The target is 4-carboxymuconolactone decarboxylase, and the binder is a nanobody. The site is mostly helical, with flanking loops, and includes both hydrophobic and charged side chains.

Target sequence: MTESSTGWTGGQNAFGDFAPGMVHYTDRVLFDEVWEREGLSKRDRSLVTVAALTALGKTDQLAFHLGYARQNGVTDDELKEALLQLAFYAGWPNGMGAMNVLKSIVDREASDRSDQ

Starting nanobody: QVQLVESGGGLVQPGGSLRLSCAASGFISSIQFMGWYRQAPGKQRELVARFIGGGSTRYADSVKGRFTISGDNAKNTVYLQMNSLKPEDTAVYYCNAEEYKIFGSGEPEEYWGQGTQVTVSS

Here is the predicted structure of the unmutated complex.
Amino acid sequence: MTESSTGWTGGQNAFGDFAPGMVHYTDRVLFDEVWEREGLSKRDRSLVTVAALTALGKTDQLAFHLGYARQNGVTDDELKEALLQLAFYAGWPNGMGAMNVLKSIVDREASDRSDQ
Amino acid sequence: QVQLVESGGGLVQPGGSLRLSCAASGFISSIQFMGWYRQAPGKQRELVARFIGGGSTRYADSVKGRFTISGDNAKNTVYLQMNSLKPEDTAVYYCNAEEYKIFGSGEPEEYWGQGTQVTVSS
């Protein structure tokens, strides 16, 4: 089922019609409602989410959420500080893994990506 | 599947202007993952302009001050306004999108359009 372009579409992009419940709660509730609540800024919500994913070692999902944190106003320097902090509270391998993901994202952006 | 379709290319005299458009069909979560590259005959494809993290933009030194990237998230469309065009801007211009999926493997997915020709000659 094609979603209107007025809201979040990340779940629809991932699952289409395969998992309509997951798509609905991801796009319409998590991103369109929870992320839009005023009690925490999107910046703060991104830091909380990055922290949880770092502590759980979820580097696949962390790639998206580090990028999203940057869109929400967290600078690269601030992310490096957050991940350093988390290495001491959530375990050094988890912090290092998250830092490696951030470095990979930044390194790709610095590349000219000459595809000839 | 995401498909990128460029438009707006053409023949223009030096000093002229063109505006390129790239519409994404399929689902991209944000135009913040999109950008423009170009390739002149016999040369490597090079960055022209793209969005990068934090809401910033990156331009090749050769186009700074002359080209502007912009976009419309509601339409999944990015634009390249090209002013003060020079013969060395002659190239095929490609739209690119690169997106880390919320439920992906941690590797980005990369998409390229088919390109639109820009020719600057007197």

Nothing here rests on binding measurements: every structure and outcome is a prediction. Residues are numbered sequentially along each chain, without an antibody numbering scheme. Each trial mutates the working design, the best nanobody so far.

What does G54→R do in CDR2? The variant underperforms in silico. The glycine makes a backbone-to-backbone hydrogen bond with target R70, while the mutant cannot be placed reliably. Arginine may restrict the turn or bring unwelcome positive charge near R70.

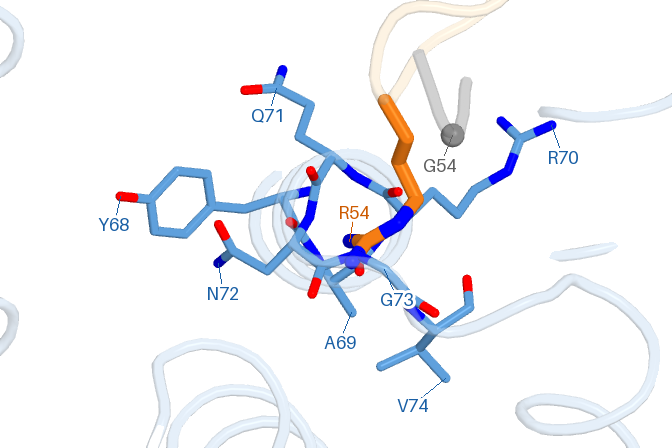
G54→R overlaid on the earlier pose near target R70 and Q71, with the old side chain gray, the new one orange and target residues blue. In every panel, a dashed line is a polar contact in that particular model; the text follows the consensus of the predictions, so the two can differ.

How does G104→T/P108→M fare in CDR3? It is much less likely to bind, by the model. Binder G104 grazes target D60 and Q61, and binder P108 rests against target R108. The variant has no dependable pose, perhaps because replacing a glycine and a proline changes the loop's shape.

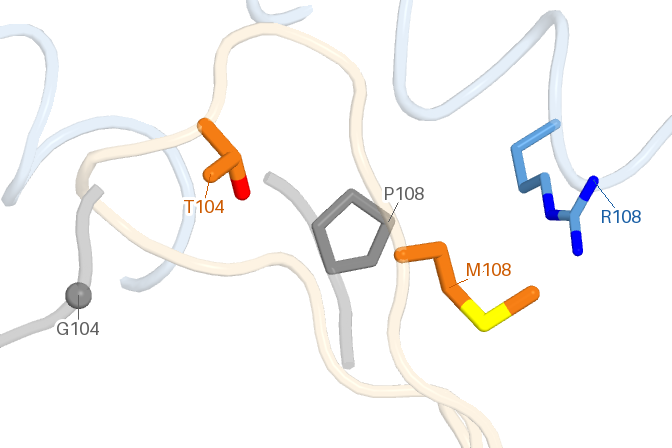
G104→T/P108→M beside target R108.

What comes of I52→K/Y100→E? This pair underperforms in silico, and its placement is uncertain. Binder I52 lies against target E109, and binder Y100 covers target A63 and I105. Lysine might suit E109, but glutamate would pay to shed water against a nonpolar patch. The two effects cannot be separated here.

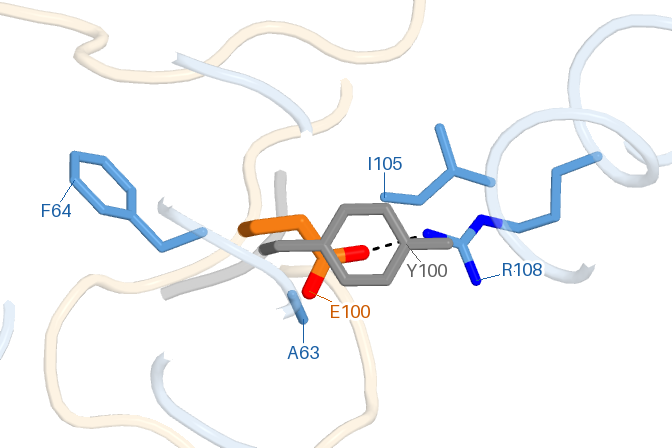
Y100→E among target A63, F64, I105 and R108.

What happens with E98→M in CDR3? The variant outperforms in silico and becomes the working design. The glutamate forms salt bridges with target R108 and R113; methionine gives them up but still packs against R108, which now pairs with binder E107. Binder R50 also no longer sits close to the like-charged R113, although binder R45 loses its salt bridge to target D115. Plausibly, R108 is well served by nonpolar contact along its stem and a charged partner elsewhere.

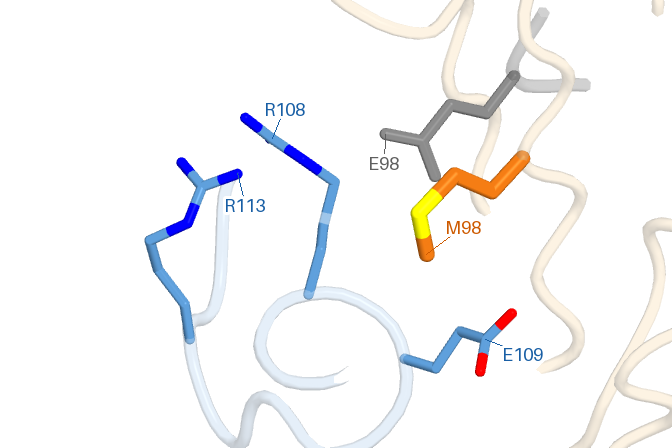
E98→M near target R108, E109 and R113.

How does R50→Y play out in CDR2? By the model, binding becomes far less likely. The arginine lies against target E109, an acid that complements its charge, and with tyrosine no trustworthy pose emerges. In this design, the charge or flexibility of arginine may help seat CDR2.

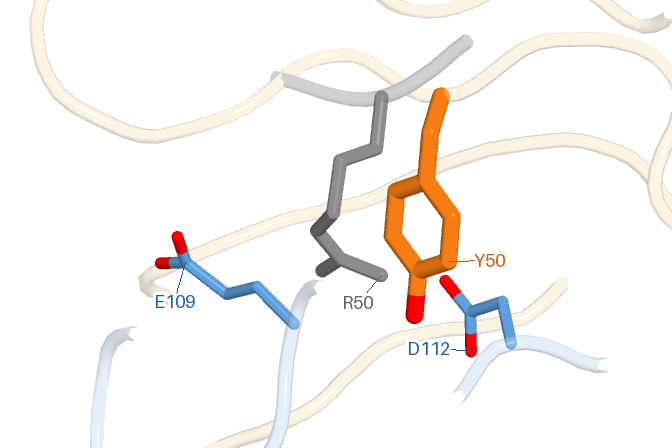
R50→Y near target E109 and D112.

What is the effect of I102→G in CDR3? It underperforms badly in silico. The isoleucine nestles against target G10, F31 and F64. Glycine removes that hydrophobic contact and loosens the loop, either of which could explain why the variant finds no convincing placement.

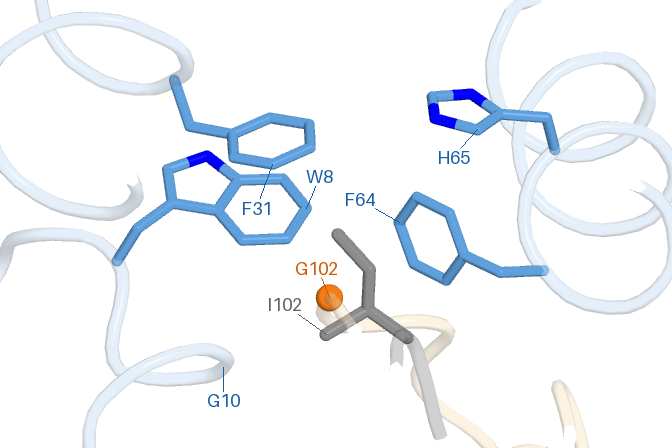
I102→G facing target G10, F31 and F64.

Where does I52→Y/E110→N lead? The variant is far less likely to bind, by the model, and its pose is unresolved. Binder I52 contacts target E109 and hydrogen-bonds through its backbone to target R70, while binder E110 only brushes target R113 and D115. Crowding by tyrosine or the loss of negative charge could be responsible.

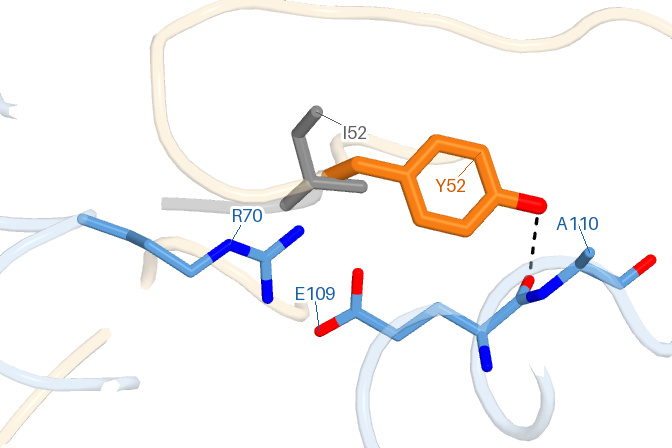
I52→Y near target R70, E109 and A110.

What about F33→Y/I102→F? The pair outperforms in silico, and both mutations enter the working design. In CDR1, residue 33 goes from skimming target Q71 to packing against target I105. Binder F102 keeps target F31 and F64 and reaches T26 and H65 in place of G10, so the ring seems to fill this aromatic pocket more fully. Binder Q32 also gains a hydrogen bond to the backbone of target G67. Either mutation could contribute.

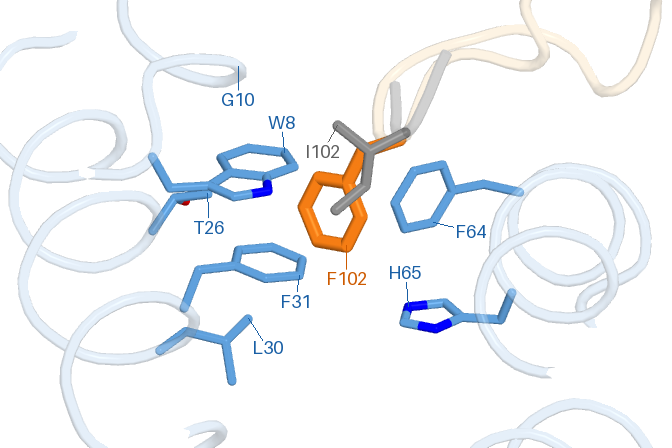
I102→F among target T26, F31, F64 and H65.

How does Y100→L/F102→L compare? It is less likely to bind, by the model. Binder L100 still covers target A63 and I105 but lacks the tyrosine's hydrogen bond to target R108. Binder L102 holds target F31 and F64 while losing T26 and H65. The leucines keep the hydrophobic character, so the cost may lie in their shorter reach or the missing hydroxyl.

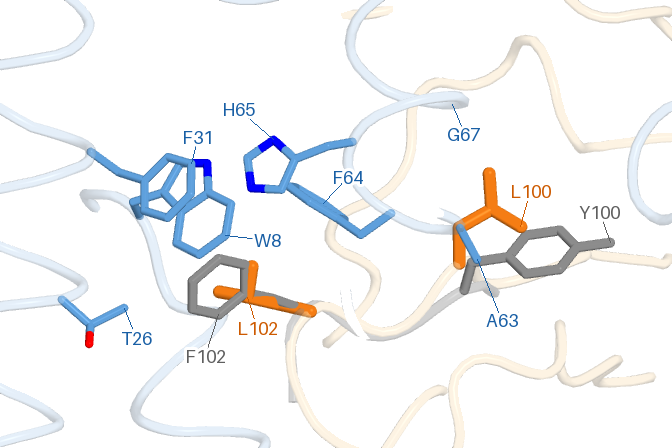
Y100→L/F102→L near target F31, A63, F64 and H65.

What follows from Q32→N/I52→H? The result underperforms in silico. In CDR1, the shorter asparagine loses the hydrogen bond to the backbone of target G67 and only grazes target Q71. Binder H52 stays against target E109 and adds a hydrogen bond to target D112. That gain apparently fails to offset the losses, which include binder Y33's contact with target I105.

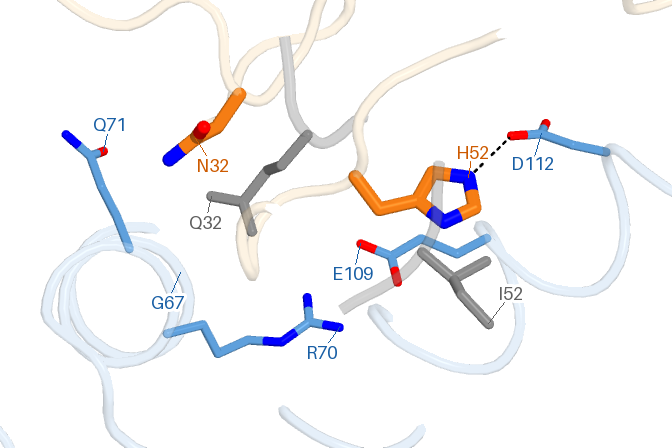
Q32→N/I52→H near target G67, Q71, E109 and D112.

What does G26→S/I52→T bring? By the model, this variant is more likely to bind, and it takes over as the working design. Residue 26 in CDR1, previously without a lasting contact, now brushes target T9 and N13, while binder T52 keeps the contact with target E109. The pose shifts: binder S29 settles against target F64 and Y68, and binder S30 hydrogen-bonds to the F64 backbone, while the bond from binder Q32 to target G67 goes. The gain may come from this reseating of CDR1, though neither mutation can be credited alone.

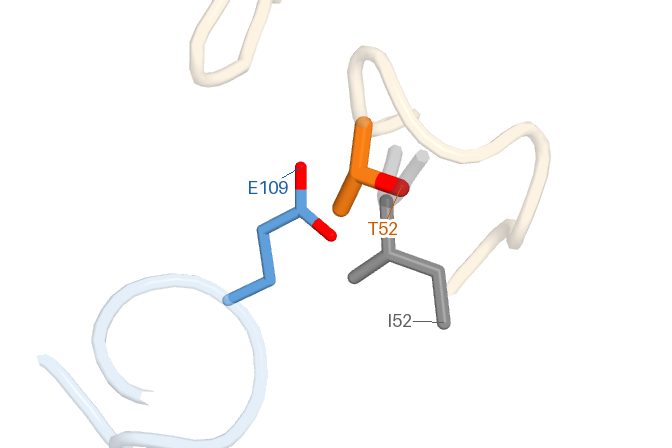
I52→T beside target E109.

What happens on reverting Y33→F? The reversion underperforms in silico. Both rings make only glancing contact, tyrosine with target R113 and phenylalanine with target Q71, so their own contacts explain little. The effect may be indirect, since hydrogen bonds vanish between binder Q32 and target R108, and between binder R50 and the backbone of target S111.

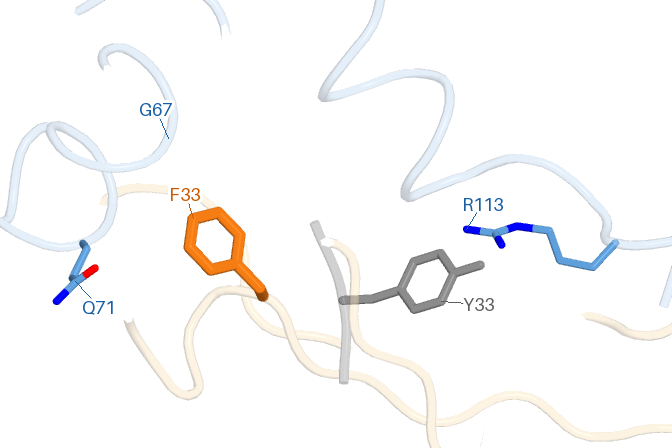
Y33→F with target G67, Q71 and R113.

How does F27→V/F102→H perform? It is much less likely to bind, by the model. In CDR1, valine gives up the packing against target T6 and only skims nearby residues. Binder H102 retains target F31, F64 and H65 but loses T26. A polar ring may be poorly suited to this hydrophobic pocket, although the smaller valine could share the blame.

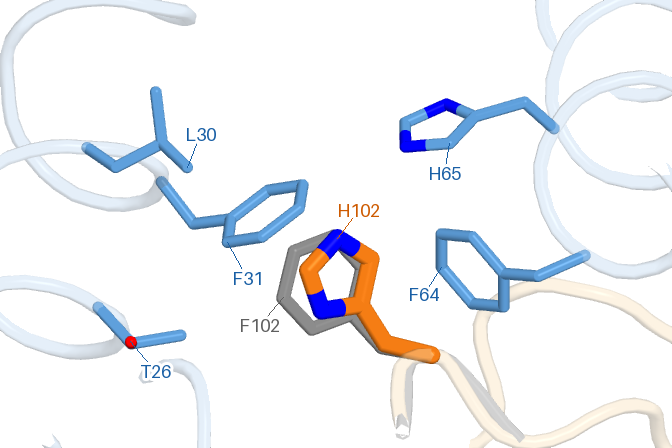
F102→H among target T26, F31, F64 and H65.

What does Y33→F/R50→Y do? It comes out about level in silico, and the working design stays. Binder F33 now packs against target R108, E109 and R113. Binder Y50 trades the arginine's hydrogen bonds to the backbone of target E109 and S111 for packing against R113, which also gains hydrogen bonds from binder Y37 and N96. These contacts seem to offset the cost of Y33→F alone. The contrast with the earlier R50→Y trial suggests that tolerance for tyrosine depends on the surrounding sequence and pose.

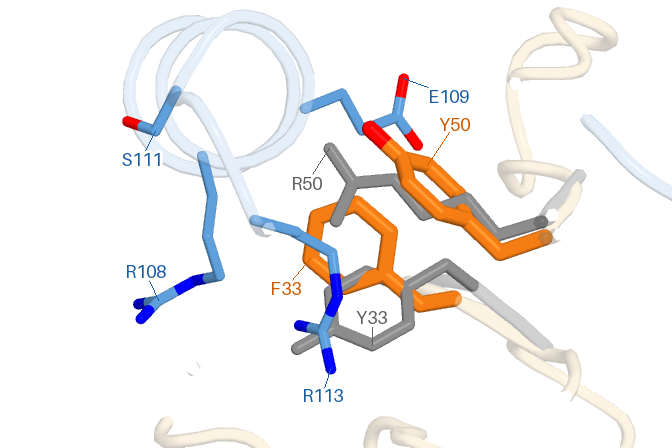
Y33→F/R50→Y near target R108, E109, S111 and R113.

How does F27→M/F102→P turn out? It is about as likely to bind, by the model, and is not carried forward. Binder M27 lies against target W8 instead of T6, while binder P102 keeps only target F64. The contacts do not readily explain the tie; proline may stiffen the loop usefully, or methionine may compensate.

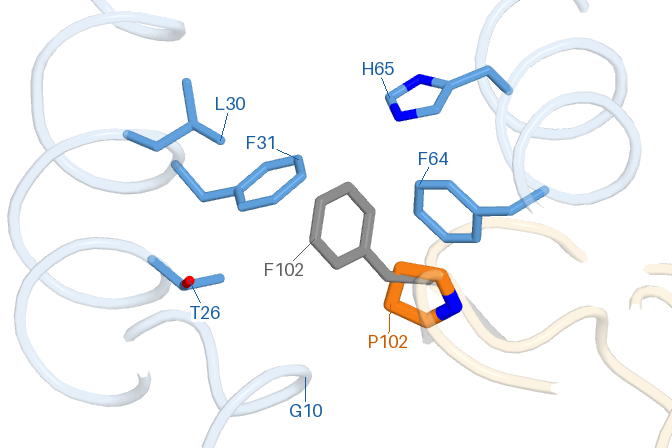
F102→P with target T26, F31, F64 and H65.

What results from Y33→I/R50→G? The pair underperforms by a wide margin in silico. Binder I33 moves from the tyrosine's light touch on target R113 to packing against target E109. Binder G50 loses the hydrogen bonds to the backbone of target E109 and S111 and, unlike tyrosine, supplies no replacement contact. Binder S29 and S30 also let go of target F64, suggesting that the disruption spreads through CDR1.

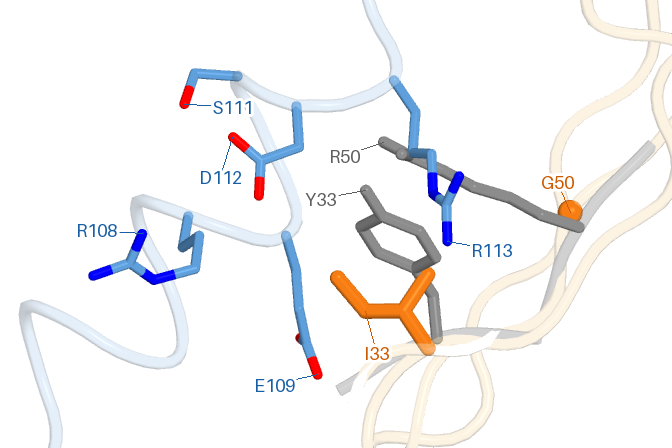
Y33→I/R50→G near target E109, S111 and R113.

The best design overall carries G26→S/F33→Y/I52→T/E98→M/I102→F. It far outperforms the starting nanobody in silico, with moderate confidence in its predicted interface.

Final nanobody: QVQLVESGGGLVQPGGSLRLSCAASSFISSIQYMGWYRQAPGKQRELVARFTGGGSTRYADSVKGRFTISGDNAKNTVYLQMNSLKPEDTAVYYCNAMEYKFFGSGEPEEYWGQGTQVTVSS

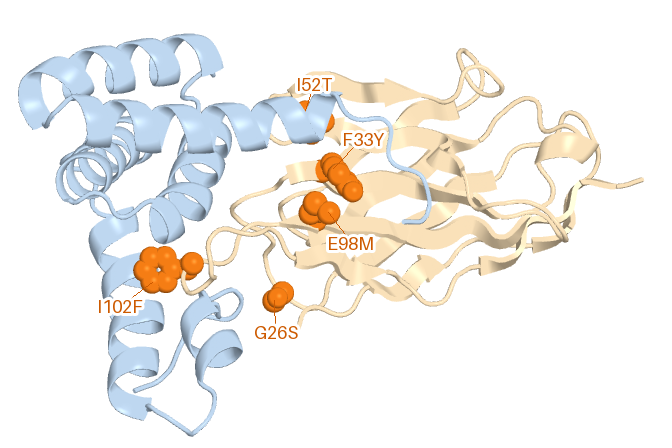
The final complex, with the target pale blue, the binder pale orange and side chains that differ from the start as orange spheres.

The predictions favor a hydrophobic CDR3 against this target's helices: binder Y100 on target A63, F64 and I105, binder F102 among target T26, F31, F64 and H65, and binder F103 against target A14 and F15. Position 102 suits a nonpolar side chain, though proline's tie in one pairing suggests it need not be aromatic. In CDR1, binder S29 and S30 fit closely against target F64, and tyrosine is preferred at binder position 33 when R50 is present.

On the charged side, the predictions favor methionine over glutamate at binder position 98, with binder E107 and E110 pairing with target R108 and R113. Near target E109, they favor a compact residue at binder position 52 and a substantial one at 50, either arginine or, in the right context, tyrosine.

The binder changes to avoid are arginine at 54 and glycine at 102. Evidence from paired mutations also argues, less firmly, against glutamate at 100, histidine at 102, glycine at 50, lysine or a ring at 52, and replacing G104 and P108 together.